Editing an antibody Fv against a Streptomyces protein

The target is a nuclear transport factor 2 family protein from Streptomyces, possibly one domain of it: MAPAPQETVDLLNDYFGALEAKDFDRLRAFYADDVTLTFANHPTITGADHVLALMTDLAGKLERIEHRLLRVWQEGDGVVILEVRCVYHLNDGGVIEITACSVFAITDGKLADLRLYVDHAPVDAVLG

The starting Fv, numbered sequentially along each chain (H: marks heavy-chain residues, L: light-chain residues, and target residues have no prefix): VH: QVQLQESGPGLVKPSQTLSLTCSFSGFSLSTSNMAVGWIRQPSGKGLEWLAHIAYDDTTYYNPSLKSRLTISKDTSKNQVSLKITSVTAADTAVYFCAHLDSLFLAFFYWGQGTLVTVSS VL: DIQMTQSTSSLSASVGDRVTITCRASQSIGVHLNWYQQKPGKAVKLLIYYASLLQSGVPSRFSGSGSGTDYTLTISSLQQEDFATYFCQQSLRRHSTFGQGTKLEIK

Co-folded model of the target and the binder:
């Protein structure tokens, strides 16, 4: 498993940047039409519109979210593993930081599969 | 293979407390993002959500019934219980328990239901 | 509370028909809409969540569509086992609310 090339890191930063800016038209453009997403132990969802709806729902519950890429690896043409620090700024002024490990599949410059391994319980407890 | 099964008294007299138990397998309420809820259906009528309890002991109640409802869990037995106090004929219904996914807020798996009749 | 309305309480159809069942929310709920099937003597079954995602094991003849306040469940070619009552449910709020149901009967 090798460190990811800068091109991959730039793509990920651009993707998270779109989410952080709540630029949901731009965010959608990162997804393959048939993208799949698995969040922790939840059922897998399929389709760019469904993945976007999940992300817009989460982002809409927060004042601001920040992502910091900690380490990024890439195997072969498009399996990317990333450690990311997520900073959740709550509408009441509270701040929660969690770290996630994610496995992304990238095909033709688009996100095709997103597997998010995270203990999201601290955020869920305050967002209800 | 998630399975849930309700058990209850069948018949309860007015003003008494109705106690229901949901026994389940194929998942654990000690796993994050899992919850179990109760839904009832009076004869010939629609579905009414009553309450649910999550892995972290957070409870949610239907506001119109909240003063009469208590939901609890026993994680070691894979059981969730619901109590409804001061029952009337309006509480006659089939009672279902169901596995709730906390992200999608959807009831992915349901029990068969148990009929409870409130009658003198 | 978000009120869910299924304006048709009963619908008659024949095997092979295309059937559409509708549901309206009292406010915008986006994709936060689920569909359930209930048959007498059987557990209620989730068909569709997030407005259009098919639950595992549900036949592909079932589909869901809609956003905002207006939603549809479609059965593309009705089968014998599809005669049941269908409920919608909003999943925007933890206080779940259901439509009153649409009973699909043999014509």
């Amino acid at each position: 498993m090798a460190p990811a090339p800068q091109e991959t890191v730039d793509l990920l930063n651009d993707y998270f940047g779109a989410l952080e800016a709540k630029d949901f038209d731009r965010l959608r453009a990162f997804y393959a039409d048939d993208v799949t997403l698995t969040f922790a132990n939840h059922p897998t969802i399929t389709g760019a519109d469904h993945v976007l709806a999940l992300m817009t729902d989460l982002a809409g519950k927060l004042e601001r979210i920040e992502h910091r890429l900690l380490r990024v690896w890439q195997e072969g043409d498009g399996v990317v593993i990333l450690e990311v620090r997520c900073v959740y700024h709550l509408n009441d002024g509270g701040v929660i930081e969690i770290t996630a490990c994610s496995v992304f599949a990238i095909t033709d410059g688009k996100l095709a599969d997103l597997r998010l391994y995270v203990d999201h319980a601290p955020v869920d407890a305050v967002l209800g | 293979q998630v399975q849930l099964q309700e058990s209850g008294p069948g018949l309860v007299k007015p003003s008494q407390t109705l106690s229901l138990t949901c026994s389940f397998s194929g998942f654990s309420l000690s796993t994050s993002n899992m919850a179990v809820g109760w839904i009832r259906q009076p004869s010939g009528k629609g579905l009414e959500w009553l309450a649910h309890i999550a892995y972290d002991d957070t409870t949610y109640y239907n506001p119109s019934l909240k003063s009469r409802l208590t939901i609890s869990k026993d994680t070691s037995k894979n059981q969730v219980s619901l109590k409804i106090t001061s029952v009337t004929a309006a509480d006659t219904a089939v009672y279902f328990c169901a596995h709730l996914d906390s992200l999608f807020l959807a009831f992915f798996y349901w029990g068969q239901g148990t009929l409870v009749t409130v009658s003198s | 509370d978000i009120q869910m309305t299924q304006s048709t309480s009963s619908l008659s159809a024949s095997v092979g028909d295309r059937v559409t069942i509708t549901c309206r929310a009292s406010q915008s709920i986006g994709v936060h809409l689920n569909w359930y099937q209930q048959k007498p003597g059987k557990a209620v079954k989730l068909l569709i969540y997030y407005a259009s995602l098919l639950q595992s094991g549900v036949p592909s003849r079932f589909s869901g569509s809609g956003s905002g306040t207006d939603y549809t469940l479609t059965i593309s070619s009705l089968q014998q086992e599809d005669f049941a009552t269908y409920f919608c449910q909003q999943s925007l709020r933890r206080h779940s609310t259901f439509g009153q149901g649409t009973k699909l009967e043999i014509k």

Every structure and outcome here comes from computation, not experiment.

What happens when the first round makes H:F108V and L:Y49V? H:F108 rests against target P43, and L:Y49 hydrogen-bonds to the backbone of T44.

The variant is far less likely to bind, by the model, and the start remains the working design. No reliable binding arrangement emerges. Valines may be too short to replace these rings, though either edit could be responsible.

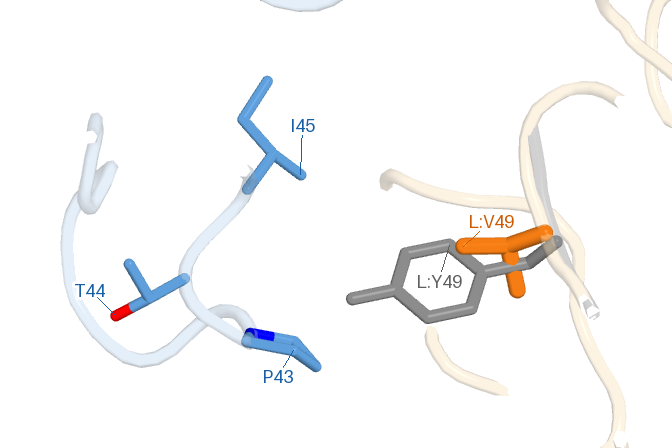
L:Y49V near P43, T44 and I45, with the old side chain gray, the new one orange and target residues blue. Throughout, dashed lines are the polar contacts of just the one model drawn; a bond that most other predictions lack is treated as absent in the text.

How does H:D101G fare, given that this CDR-H3 aspartate lies against target H42 and hydrogen-bonds to it?

It comes out far behind in the prediction and is dropped. The Fv can no longer be placed with confidence. Since this edit stands alone, the bond to the histidine probably matters, although glycine may also loosen the loop.

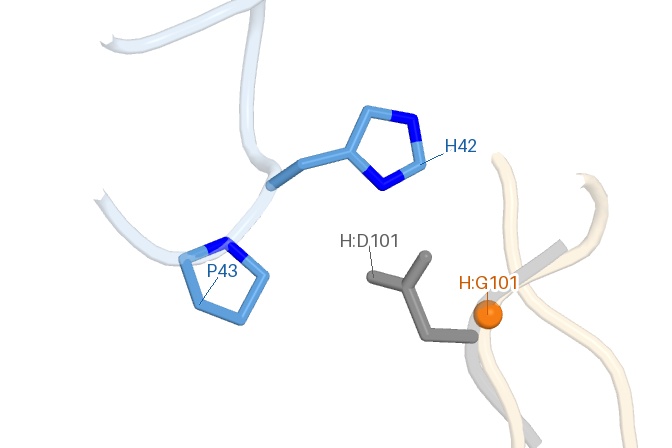
H:D101G beside target H42 and P43.

What about pairing H:L103D with L:Y49V? The leucine nestles among F39, H42 and L54, while the tyrosine bonds to the T44 backbone.

The predicted effect is strongly negative, and neither edit is kept. The complex is too uncertain to show contacts. Burying a charge in a largely nonpolar patch would be costly, but L:Y49V, shared with the first round, could also explain the result.

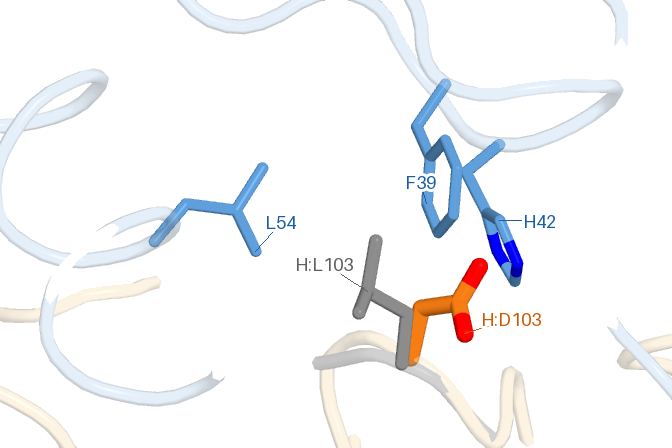
H:L103D among target F39, H42 and L54.

What does H:L105R do at a CDR-H3 position where leucine has no consistent partner?

The modelled interface improves, and this becomes the working design. Arginine hydrogen-bonds to the backbone of L127 and G128 at the target's C-terminal end. L:R94 moves its backbone bonding from G128 to D124 and L127, and L:Y50 loses contact with H50. The new bonds apparently outweigh having the like charge of K61 near H:R105.

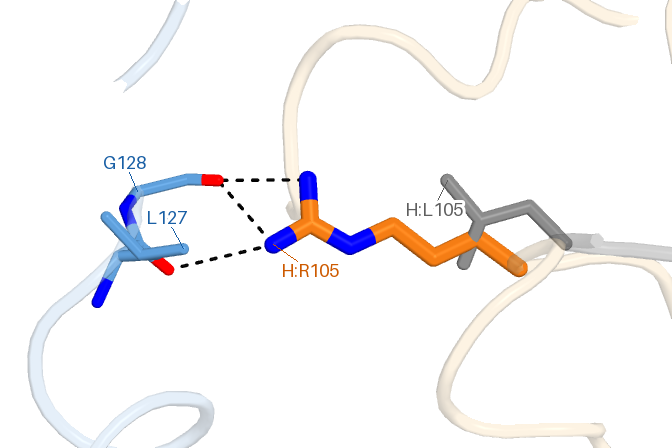
H:L105R with target L127 and G128.

How do the conservative edits H:S102T and L:L53I compare? The serine only grazes H42 and D124, and the leucine leans on I45 and H50.

The pair is predicted to be beneficial and is carried forward. Threonine still grazes H42, isoleucine keeps both partners, and L:Y49 now rests on I45. Beta-branched side chains may firm up the local fit, but neither edit can be credited separately.

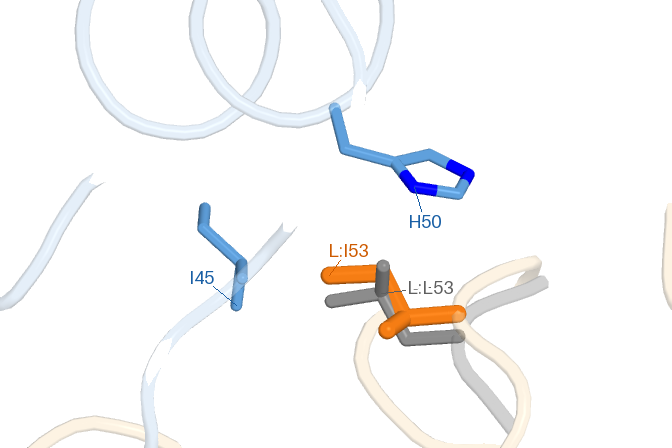
L:L53I against target I45 and H50.

What follows from L:I53W with L:R94Y? The isoleucine covers I45 and H50, and the arginine here bonds to the backbone of D124 and G128.

This variant falls far behind the working design in the prediction and is set aside. It has no dependable placement on the target. Tryptophan may crowd its site, or tyrosine may fail to replace arginine's flexible hydrogen bonding.

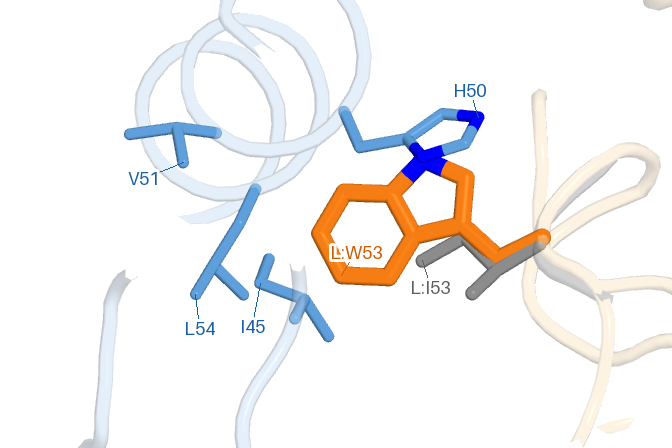
L:I53W near target I45, H50, V51 and L54.

Suppose the edits are H:T102Q and L:Y49K, where threonine brushes H42 and tyrosine sits on I45. What then?

The modelled interface deteriorates sharply, so both are discarded. The binding geometry becomes uncertain. Lysine is plausibly a poor substitute for a ring beside nonpolar I45, though the longer glutamine could also disturb CDR-H3.

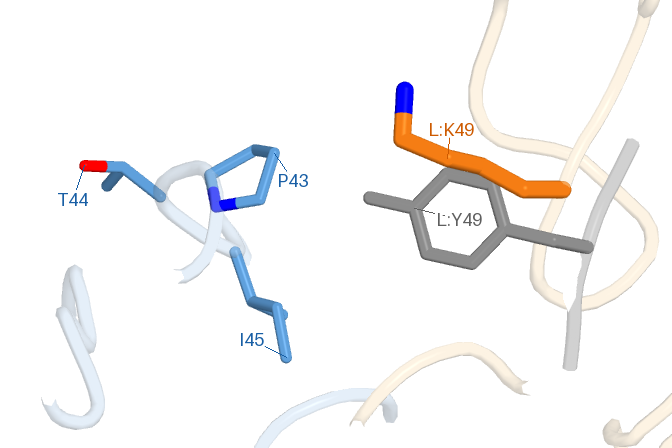
L:Y49K alongside target P43, T44 and I45.

Where do H:N33G and H:A54R lead? The asparagine contacts N41 and H42 and bonds to the N41 backbone, while the alanine makes no lasting contact.

By the model, the variant is more likely to bind, and both edits join the working design. H:R54 forms a salt bridge with D124. Glycine hardly reaches H42, but H:T31 now meets N41 and the H:S32 backbone hydrogen-bonds to it. The gain could reflect the charge pair, a resettled CDR-H1, or both.

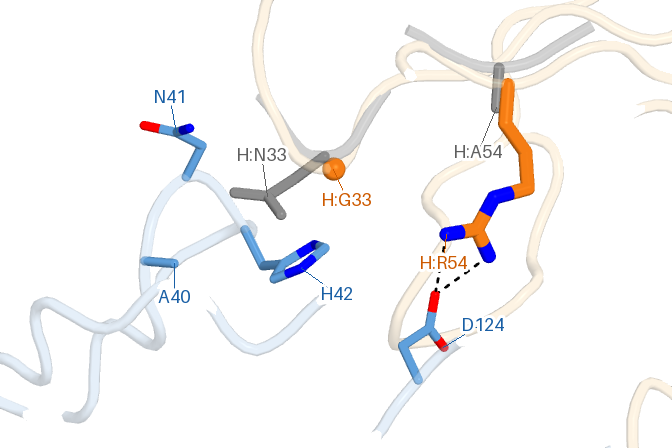
H:N33G and H:A54R with target A40, N41, H42 and D124.

What is the effect of H:T102D plus H:R105Y? The threonine lightly touches H42 and D124, and the arginine bonds to the G128 backbone.

The predicted effect is negative, and the working design stands. Aspartate only skims H42, and tyrosine finds no regular partner. The H:R54 salt bridge disappears, as do the contacts of L:H32 with D57 and K61, although L:R94 gains a bond to G128. Losing arginine's reach, or making the loop more negative near D124, may be the cause.

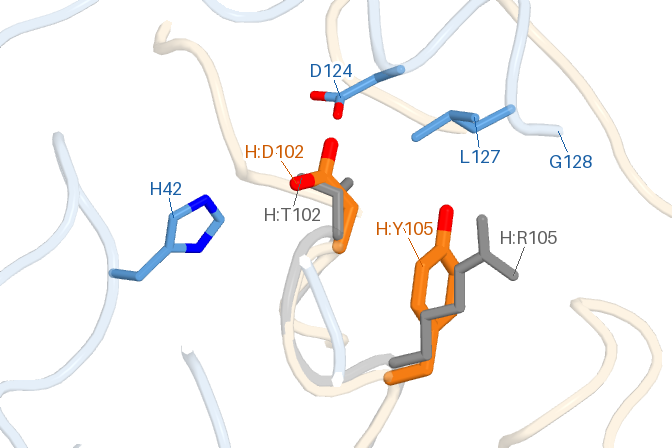
H:T102D and H:R105Y with target H42, D124, L127 and G128.

What if a round combines the reversal H:R54A with H:D56S? The arginine pairs with D124, while the aspartate has no stable target contact.

The combination is predicted to be roughly neutral and is not adopted. Neither new residue engages the target, while H:S32 gains a hydrogen bond to N41 and L:S52 one to H50. The salt bridge thus looks dispensable. That hints that H:N33G mattered in its earlier pairing, though H:D56S could be compensating here.

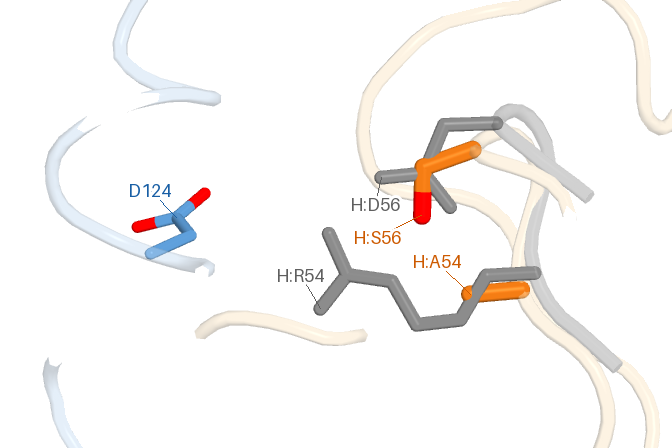
H:R54A and H:D56S shown with target D124.

How does the design respond to H:F108V and L:R94L? The phenylalanine lies on P43, and the arginine bonds to the D124 backbone.

It becomes much less likely to bind, by the model, and the edits are left out. Valine loses P43, and leucine touches G128 but cannot hydrogen-bond through its side chain. Hydrogen bonds appear elsewhere, yet the salt bridge and light-chain contacts with D57 and K61 are lost. Both positions featured in earlier large setbacks, so either may be responsible.

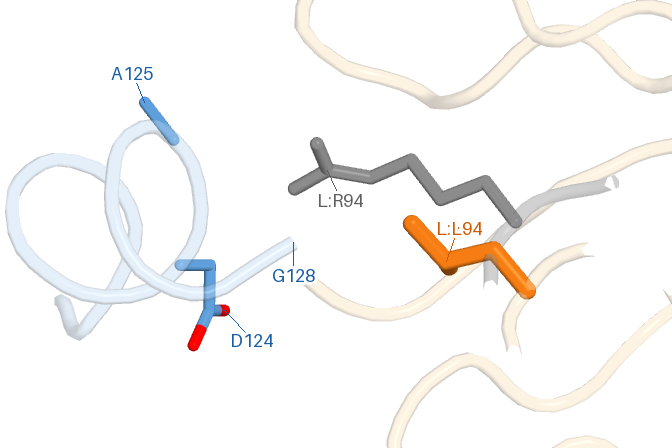
L:R94L near target D124, A125 and G128.

And H:Y55W with L:I53V? The tyrosine just reaches A121, while the isoleucine spans I45 and H50.

These come out behind in the prediction and are not retained. Tryptophan merely grazes D124, and valine keeps H50 but loses I45. Other contacts rearrange, with the salt bridge and the L:H32 bond to K61 among the losses. Valine may be too small for the site, although a cost from tryptophan cannot be excluded.

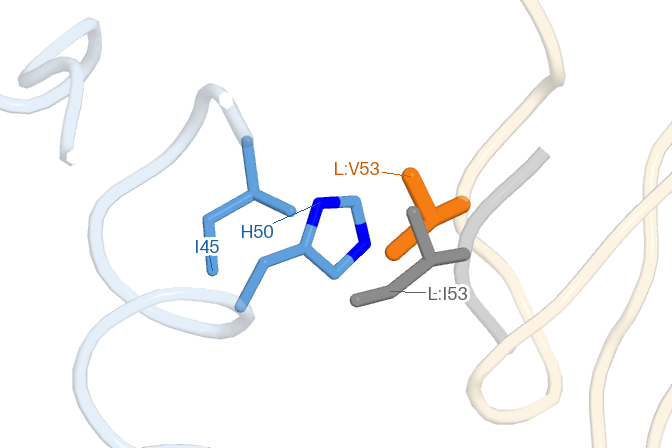
L:I53V beside target I45 and H50.

What comes of H:M34V and L:S52A, where methionine has only a glancing contact with N41, and serine with H50?

The prediction is about level, so the working design is unchanged. Valine makes no consistent contact, and alanine still brushes H50. Both positions seem peripheral enough to tolerate these edits.

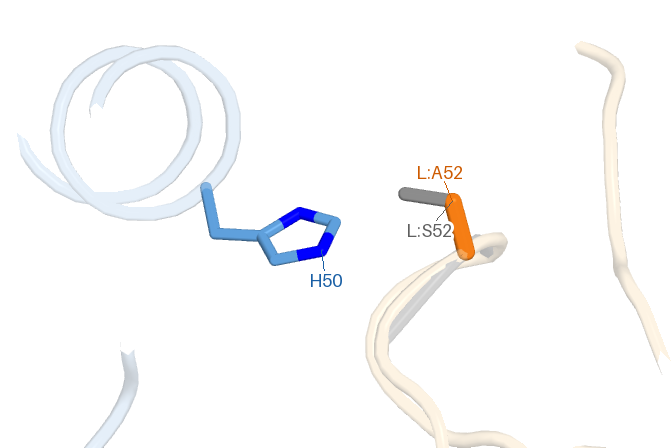
L:S52A next to target H50.

How do L:Y50D and L:R94G play out? The tyrosine rests on L54 and hydrogen-bonds to D57, and the arginine holds the D124 backbone.

Together they are predicted to be strongly deleterious, and neither is carried forward. Aspartate loses both partners, and glycine scarcely meets G128. H:R54 trades its salt bridge for other contacts with D124. An acid near D57 may be repelled, and glycine has no side chain to replace arginine's.

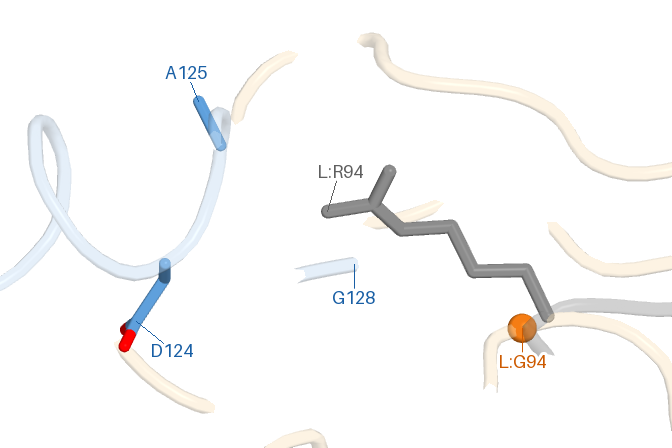
L:R94G with target D124, A125 and G128.

What about a round with H:F104I and H:R105T? The phenylalanine covers P43 and I45, and the arginine bonds to the G128 backbone.

The modelled interface deteriorates greatly, and the working design stays. Isoleucine retains only P43, threonine has no steady partner, and the Fv shifts on the target, losing the H:S32 bond to N41 and the salt bridge while forming a few other contacts. The shorter side chains probably cannot span the same surface.

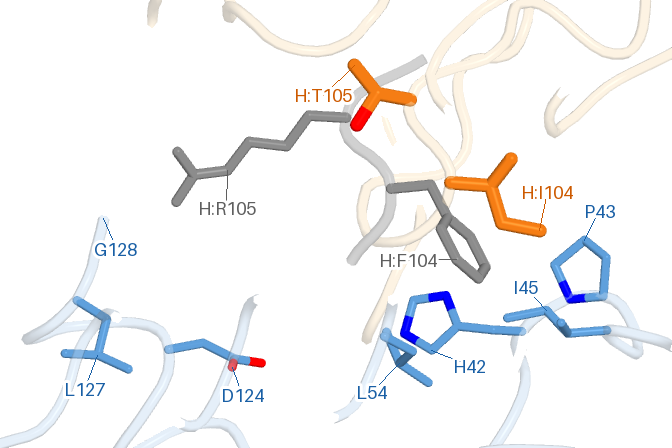
H:F104I and H:R105T with target residues including P43, I45, L127 and G128.

The best design overall carries H:N33G, H:A54R, H:S102T, H:L105R and L:L53I, and comes out far ahead of the start in the prediction: VH: QVQLQESGPGLVKPSQTLSLTCSFSGFSLSTSGMAVGWIRQPSGKGLEWLAHIRYDDTTYYNPSLKSRLTISKDTSKNQVSLKITSVTAADTAVYFCAHLDTLFRAFFYWGQGTLVTVSS VL: DIQMTQSTSSLSASVGDRVTITCRASQSIGVHLNWYQQKPGKAVKLLIYYASILQSGVPSRFSGSGSGTDYTLTISSLQQEDFATYFCQQSLRRHSTFGQGTKLEIK

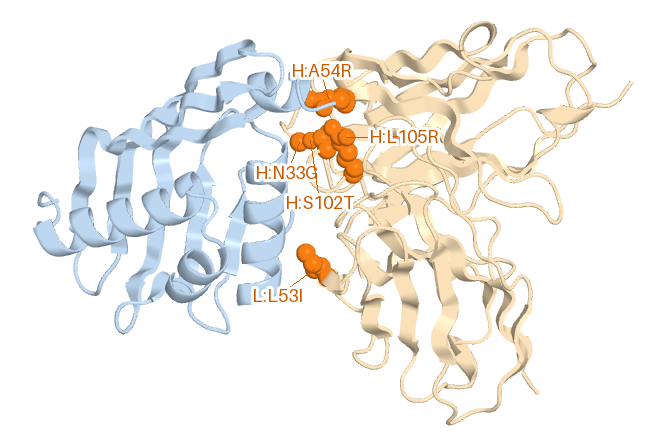
The whole final complex, with the target pale blue, the binder pale orange and side chains that differ from the start as orange spheres.

So what does this target want from a binder? The predictions favor nonpolar cover over F39, P43, I45 and L54, supplied by leucine at H:103, aromatic rings at H:104, H:108, L:49 and L:50, and a medium-sized aliphatic residue such as isoleucine at L:53. They also favor aspartate at H:101 to bond with H42, and arginines at H:105 and L:94 to reach the backbone between D124 and G128. Only H:101 and H:105 are tested by single edits, so the other preferences are inferred from pairs and contacts.

Around that core, the favored design has glycine at H:33 with its neighbors meeting N41, a compact threonine at H:102, and L:H32 bonding to D57 and K61. The H:R54 salt bridge appears optional. The predictions argue against putting charges on the nonpolar patch, shrinking the rings that cover it, or removing the hydrogen-bonding side chains at H:101, H:105 and L:94.